The target, interleukin-17C from Scophthalmus maximus: MTCVSLRMLCFASMLILGHHHTSSGSRSLSLSRCLSATELRRRTEQFRRRYWDKLRVPGSPPPPGARTCAKAAEEMRGDVSARSLAPWTYRTNRDPDRFPPYIVFAECLCRGCVIDRREDLSYNSVPVMVLLTVLRRTRCPGEQNKDLVQKEVISVPVACTCVLPESS

The starting minibinder, 69 residues long: VLIVLNDKGDTVHVRIYVTDDDGRERLVGEFTMPRGASLREAARRHVVRRIDDPRLKRRLLDAVREIPQ

Predicted complex (target, then binder):
Amino acid sequence: MTCVSLRMLCFASMLILGHHHTSSGSRSLSLSRCLSATELRRRTEQFRRRYWDKLRVPGSPPPPGARTCAKAAEEMRGDVSARSLAPWTYRTNRDPDRFPPYIVFAECLCRGCVIDRREDLSYNSVPVMVLLTVLRRTRCPGEQNKDLVQKEVISVPVACTCVLPESS
Amino acid sequence: VLIVLNDKGDTVHVRIYVTDDDGRERLVGEFTMPRGASLREAARRHVVRRIDDPRLKRRLLDAVREIPQ
């Protein structure tokens, strides 16, 4: 009885060691190094193909619709962004030191929600956020024409939704 | 509100930006947390503890609630 239990503990320890070695090791000291312009383009292109293109994120904002809560409440027609009870518009977020340098963000048009073609402040419009990986480029200190590239995760609003307020 | 995460190995560095009326992003919060910690909870705690402007605090707490897990 006790011997069997010890053998199971030994197997668990070996499995833990195997998983630790394969899964939890600081897998390389992930030292970012300065990249030439050619290396930067290659790294960026690999990231674009492997990650960014697979997200199917819009490349540019759609044509502008309603620009105010009142106009959206009155119209409520067309795309889901305009027919939502928490209607939203799109804006391009620009960051020249980021890849992608342009990302389309949703922006809620209302504080409350549209009920009976009017804004009802008993409800809240809130953004629906996703976390996306991007590349951050910074100039290497003391080295001209070379850049450090690091991954960042950013919060991106992709729509708005109507919710009840939380108490407190 | 824009939240930016940088993985530093054992910790994650977090920056919180707000967009002003002119469209410019302004850094309003900055902290680190252990890897694997809840971003929502760490950000909520930071805002409660460090942001004194009541209007900004409310805005940030609302945004933090919407962070995905």
């Amino acid at each position: 009885m006790t011997c069997v239990s010890l053998r199971m503990l030994c197997f668990a320890s070996m499995l833990i060691l195997g998983h630790h070695h394969t899964s939890s090791g600081s897998r390389s000291l992930s030292l970012s190094r300065c990249l030439s312009a050619t290396e930067l383009r290659r790294r960026t292109e690999q990231f674009r193909r492997r990650y960014w293109d697979k997200l199917r994120v819009p490349g540019s904002p759609p044509p502008p619709g309603a620009r105010t809560c009142a106009k959206a409440a009155e119209e409520m027609r067309g795309d889901v962004s305009a027919r939502s009870l928490a209607p939203w518009t799109y804006r391009t977020n620009r960051d020249p030191d980021r890849f992608p340098p342009y990302i389309v963000f949703a922006e809620c048009l209302c504080r409350g929600c549209v009920i009976d073609r009017r804004e009802d402040l008993s409800y809240n419009s809130v953004p629906v956020m996703v976390l996306l990986t991007v590349l951050r480029r910074t100039r290497c200190p003391g080295e001209q024409n070379k850049d450090l590239v690091q991954k960042e995760v950013i919060s991106v609003p992709v729509a708005c939704t109507c919710v009840l307020p939380e108490s407190s | 509100v824009l939240i930016v995460l940088n993985d530093k190995g054992d910790t994650v560095h977090v920056r919180i930006y707000v967009t002003d009326d002119d469209g410019r992003e302004r850094l309003v919060g900055e902290f680190t947390m252990p890897r694997g910690a809840s971003l929502r909870e760490a950000a909520r705690r930071h805002v409660v503890r460090r942001i004194d402007d009541p209007r900004l605090k409310r805005r940030l707490l609302d945004a933090v609630r919407e962070i995905p897990q």

The site consists mostly of strands. The binder's first strand forms backbone hydrogen bonds with target Val153 and Ser155, its third reaches target Asn93, and its second helix and tail meet target Val126, Met129, Leu131 and Glu166. Residues not marked as the target's are the binder's. All structures and effects on binding here are computed, not measured.

Problem: Arg65, in the second helix, forms a salt bridge with target Glu166. Would you expect swapping arginine 65 to phenylalanine to loosen the binder's hold?

Solution: Yes, the predicted hold loosens greatly. Phe65 only grazes that glutamate and the pose shifts, probably because a neutral ring cannot replace the charge pairing.

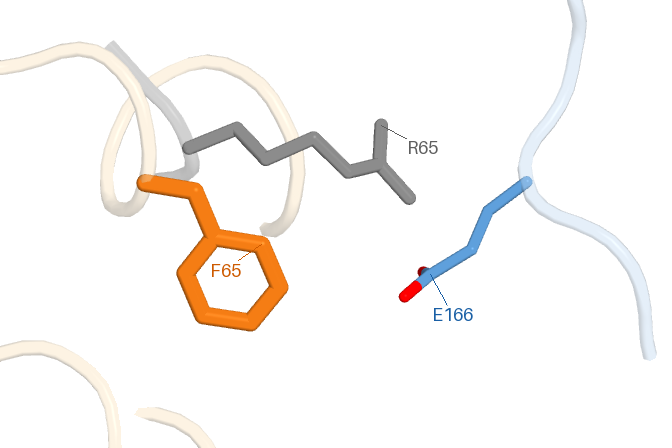
Arginine 65 to phenylalanine near target Glu166, with the old binder overlaid on the new pose: old side chain gray, new orange, target blue. Throughout, dashed lines are the polar contacts of just the one model drawn; a bond that most other predictions lack is treated as absent in the text.

Problem: Leu5, in the first strand, lies against target Val153 and bonds to its backbone. What follows from leucine 5 to valine?

Solution: Decline, predicted to be steep. No reliable pose emerges; valine may be too short to pack here.

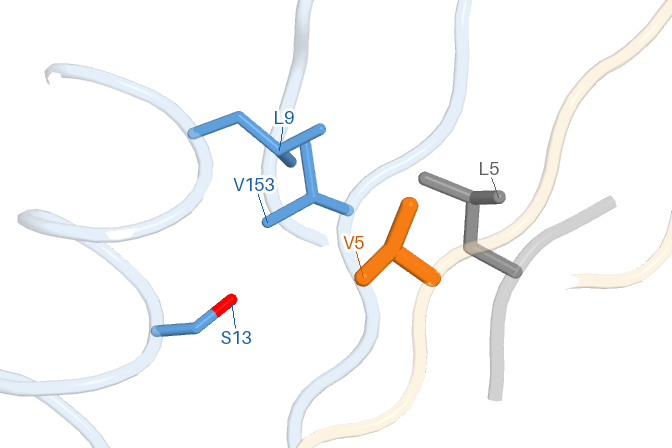
Leucine 5 to valine, with target Leu9, Ser13 and Val153.

Problem: Glu66, in the second helix, rests on target Val126. Is binding preserved in the glutamate 66 to glutamine variant?

Solution: Preserved and improved, by prediction, making this the incumbent, our best so far. Gln66 hydrogen-bonds to the backbone of target Pro127 and Met129 and packs against the latter. Its amide can donate hydrogen bonds, unlike glutamate's carboxylate, which likely explains the gain.

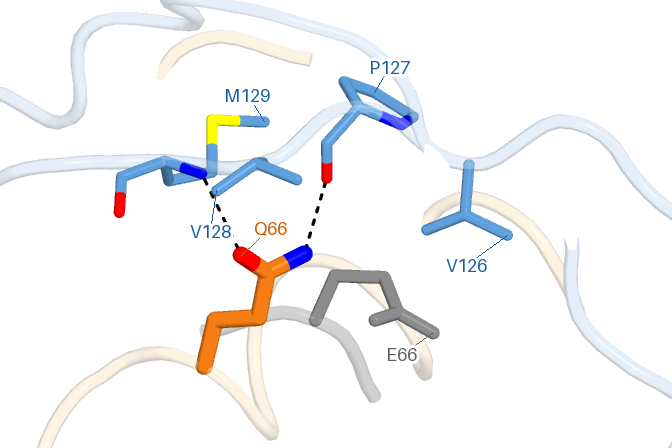
Glutamate 66 to glutamine, with target Val126 through Met129.

Problem: Val4, in the first strand, nestles against target Glu152 and Ile154. What happens with valine 4 to threonine?

Solution: Predicted binding gets much weaker. Thr4 keeps both neighbours, but Arg15 loses a salt bridge to target Glu152. A hydroxyl probably suits the greasy isoleucine poorly.

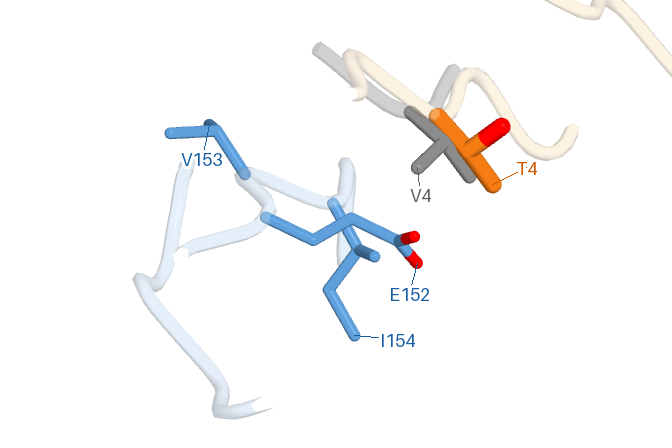
Valine 4 to threonine, with target Glu152, Val153 and Ile154.

Problem: Leu5 touches target Val153, third-strand Glu25 hydrogen-bonds to target Asn93, and first-helix His46 has no lasting target contact. Following leucine 5 to isoleucine, glutamate 25 to asparagine and histidine 46 to tyrosine, how does the variant compare with the incumbent?

Solution: It is predicted to bind better, and all three swaps carry forward. Ile5 and Asn25 keep those partners, while Tyr46 gains none. In a shifted pose, Leu2, Thr19 and Asp20 reach target Ile154, Asn93 and Arg91, respectively. This variant alone cannot apportion the credit.

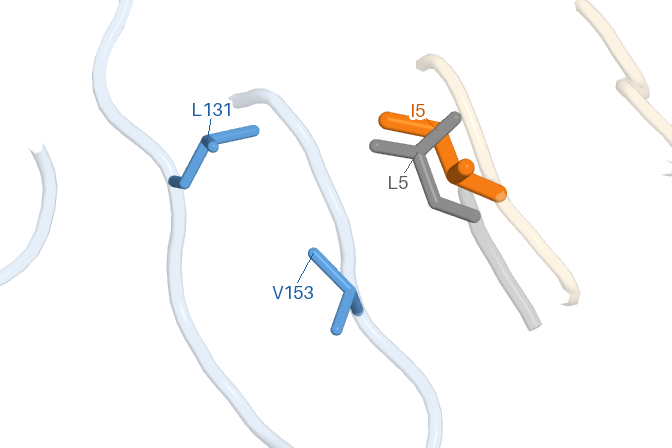
Leucine 5 to isoleucine, with target Leu131 and Val153.

Problem: Leu27, in the third strand, has no regular target partner. What would you expect from leucine 27 to phenylalanine?

Solution: Expect much weaker binding. Phe27 finds no partner either, but the pose shifts and Asp20 loses target Arg91. The larger ring may act indirectly.

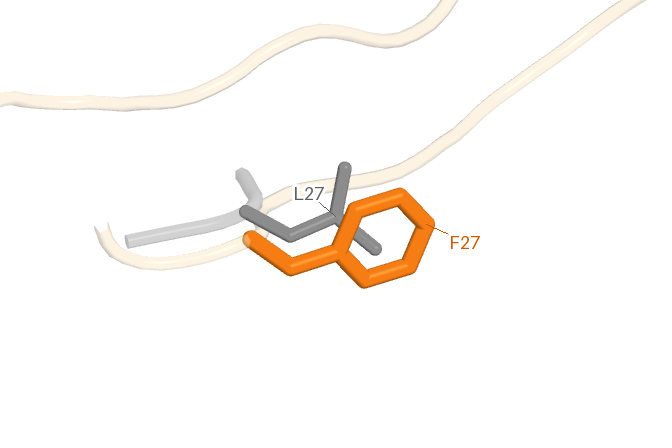
Leucine 27 to phenylalanine, with no target residue near enough to draw.

Problem: Ile5 pairs with target Val153. Would returning isoleucine 5 to leucine loosen the hold?

Solution: Yes, sharply, in the model. Leu5 keeps that pairing, but the binder shifts, losing hydrogen bonds from Thr19 to target Asn93 and Asp22 to target Arg94. Isoleucine itself therefore matters here, perhaps by combining valine's strand-favoring branch with leucine's bulk.

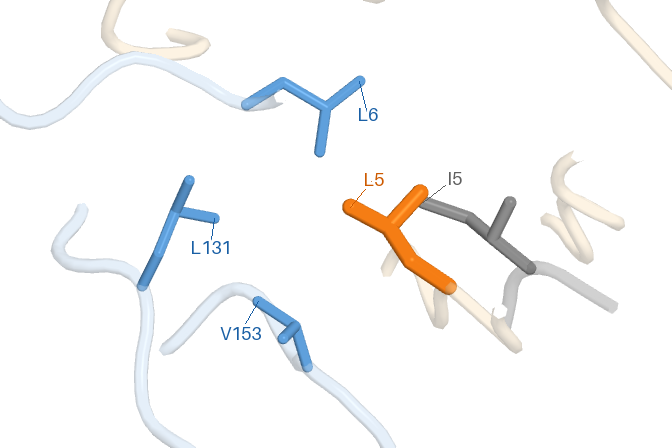
Isoleucine 5 to leucine, with target Leu6, Leu131 and Val153.

Problem: Third-strand Arg24 brushes target Arg94, Arg65 pairs with target Glu166, and the tail's Pro68 covers target Met129, Val130 and Leu131. Which word describes combining arginine 24 to phenylalanine, arginine 65 to glutamine and proline 68 to arginine?

Solution: Decline, computed to be large. Without a dependable pose, the contacts cannot single out a cause.

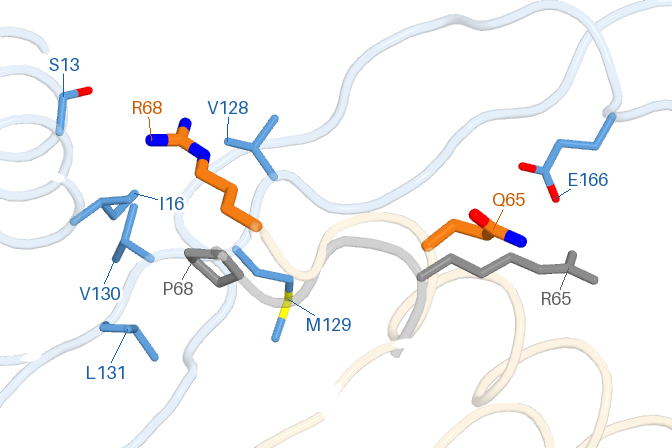
Proline 68 to arginine and arginine 65 to glutamine, overlaid on the earlier pose, with target residues including Met129, Leu131 and Glu166.

Problem: First-strand Ile3 pairs with target Ser155, second-strand Thr19 hydrogen-bonds to target Asn93, and the tail's Ile67 skims target Met129 and Ser155. Is binding preserved after isoleucine 3 to leucine, threonine 19 to glycine and isoleucine 67 to valine?

Solution: No, predicted binding is greatly reduced. The pose shifts; Leu3 keeps its pairing, but Gly19 and Val67 make no lasting contact. Losing threonine's hydroxyl may contribute, though no swap is isolated.

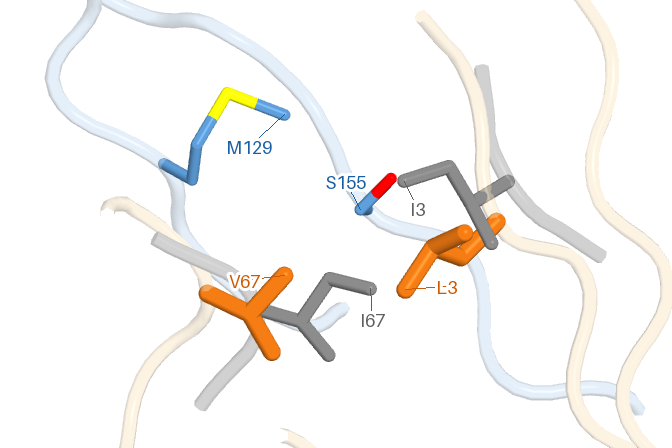
Isoleucine 3 to leucine and isoleucine 67 to valine, with target Met129 and Ser155.

Problem: Asn25 hydrogen-bonds to target Asn93. What happens if we go with asparagine 25 to leucine?

Solution: Modelled binding gets far weaker. Leu25 loses contact and the binder sits differently, plausibly because this side chain cannot hydrogen-bond.

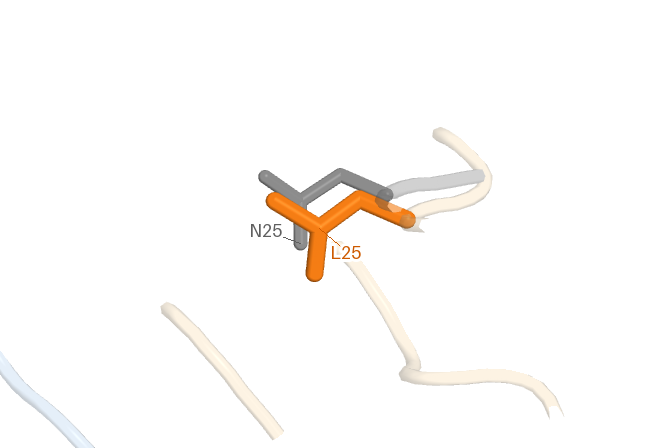
Asparagine 25 to leucine, with the old binder overlaid on the new pose.

Problem: Arg58, in the second helix, presses against target Arg111, another positive charge. Following arginine 58 to glutamate, how does binding compare with the incumbent's?

Solution: It is predicted to be much worse. Glu58 forms no steady salt bridge, and Pro68 loses target Val130. Arginine's packing may outweigh the repulsion.

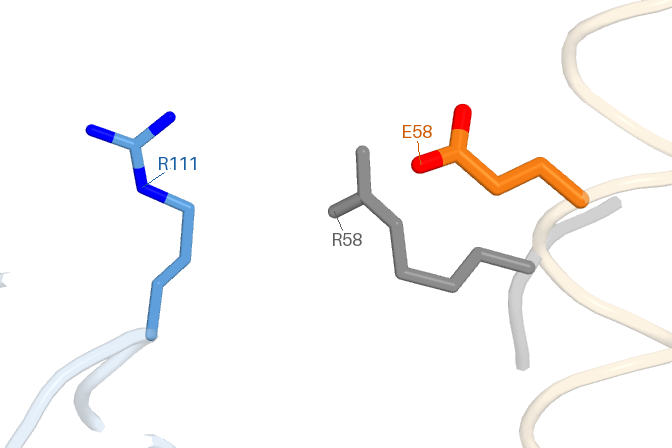
Arginine 58 to glutamate, with target Arg111.

Problem: Ser38 sits in a loop without consistent target contact. What would you expect from serine 38 to asparagine?

Solution: Expect stronger binding; this becomes the incumbent. Asn38 also stays off the target, yet Asn25 gains a hydrogen bond to target Asp95, and Arg59 a salt bridge to target Glu107. The contacts do not reveal how the swap brings this about.

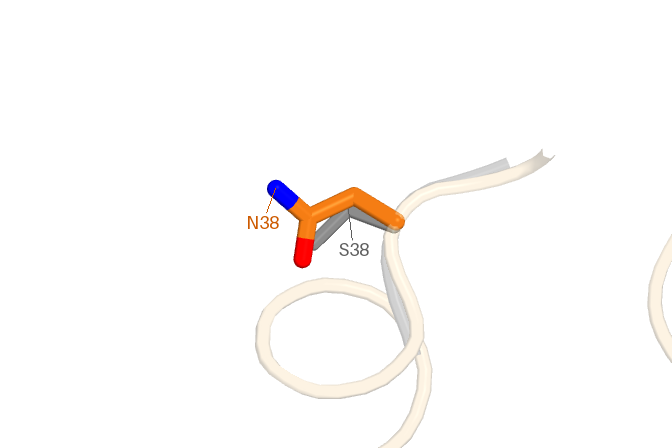
Serine 38 to asparagine, with no target residue near enough to draw.

Problem: Arg15, in the second strand, now only grazes target Glu152. Would arginine 15 to alanine loosen the hold?

Solution: Yes, the computed hold loosens greatly. Ala15 lacks a target partner and the pose changes, more than so faint a contact readily explains.

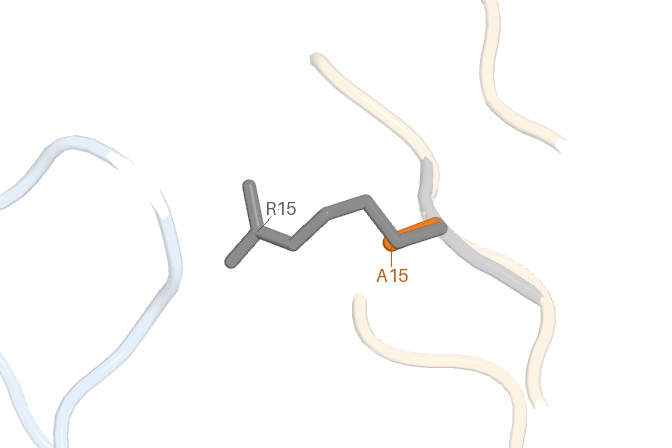
Arginine 15 to alanine, with the old binder overlaid on the new pose.

Problem: Asn25 hydrogen-bonds to target Asn93 and Asp95. What comes of asparagine 25 to lysine?

Solution: Decline, predicted to be severe. Lys25 forms a salt bridge with target Asp95 but approaches target Arg136, and both it and Thr19 lose target Asn93 as the pose shifts. One charge pair apparently cannot repay lost hydrogen bonds and added repulsion.

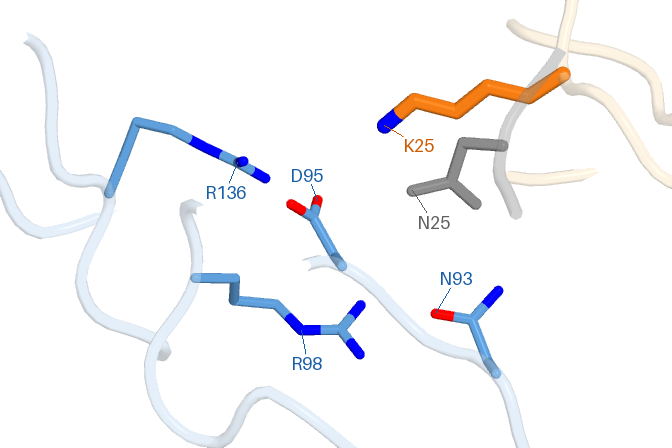
Asparagine 25 to lysine, with target Asn93, Asp95, Arg98 and Arg136.

Problem: Pro68 lies across target Met129, Val130 and Leu131. Is binding preserved with proline 68 to arginine alone?

Solution: No, predicted binding falls sharply, leaving no trustworthy pose. A flexible, charged side chain probably suits this hydrophobic patch badly, which could also explain the earlier triple swap containing it.

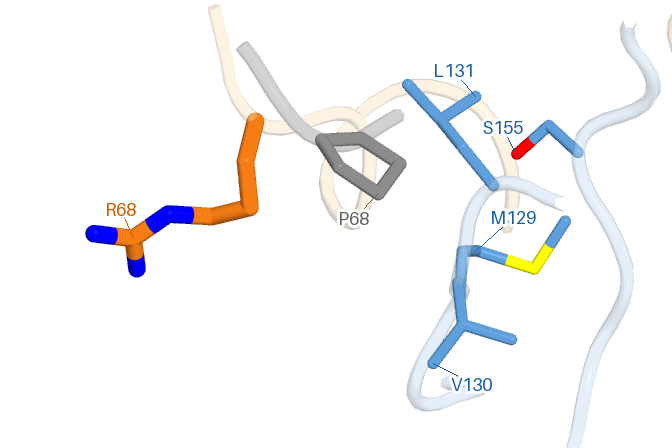
Proline 68 to arginine, overlaid on the earlier pose, with target Met129, Val130, Leu131 and Ser155.

Problem: Arg24 leans on target Arg94 despite their like charges. What happens with arginine 24 to glutamate?

Solution: Computed binding gets much weaker. Glu24 finds no stable partner, Asn25 loses target Asp95, and the salt bridges of Arg59 and Arg65 disappear. Contact between the arginines may help seat the binder.

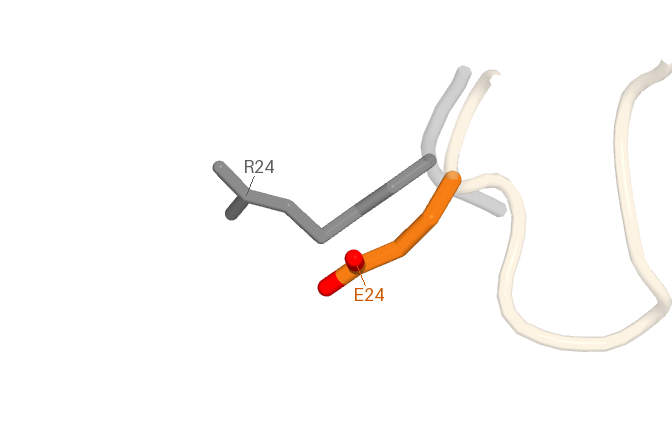
Arginine 24 to glutamate, with the old binder overlaid on the new pose.

The best design overall carries Ile5, Asn25, Asn38, Tyr46 and Gln66. Its interface is confidently modelled, and its predicted binding far exceeds the starting binder's.

Its sequence: VLIVINDKGDTVHVRIYVTDDDGRNRLVGEFTMPRGANLREAARRYVVRRIDDPRLKRRLLDAVRQIPQ

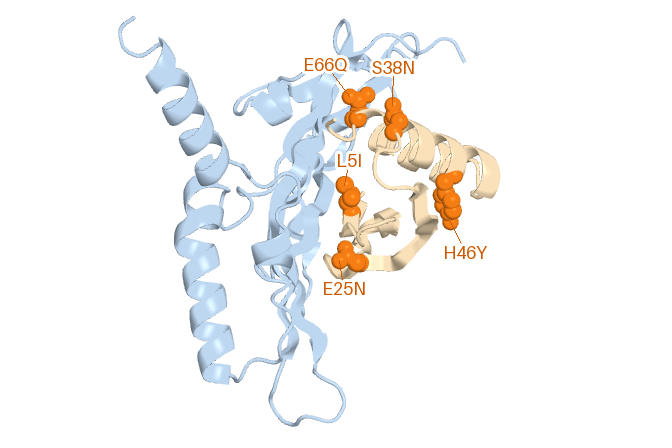
The final complex, target pale blue and binder pale orange, with side chains changed from the start as orange spheres.

What, then, does this target want? The predictions favor a binder strand paired with target Val153 and Ser155, carrying nonpolar Val4 and Ile5. They favor small hydrogen-bonding side chains at 19 and 25 facing target Asn93, glutamine at 66 beside target Met129, positive Arg65 against target Glu166, and Pro68 on the hydrophobic patch. Away from direct contact, they prefer Asn38 and Leu27.

They disfavor threonine at 4, valine or leucine at 5, alanine at 15, leucine or lysine at 25, phenylalanine at 27 or 65, and arginine at 68. They also favor keeping Arg24 and Arg58 over glutamates, even though both face target arginines.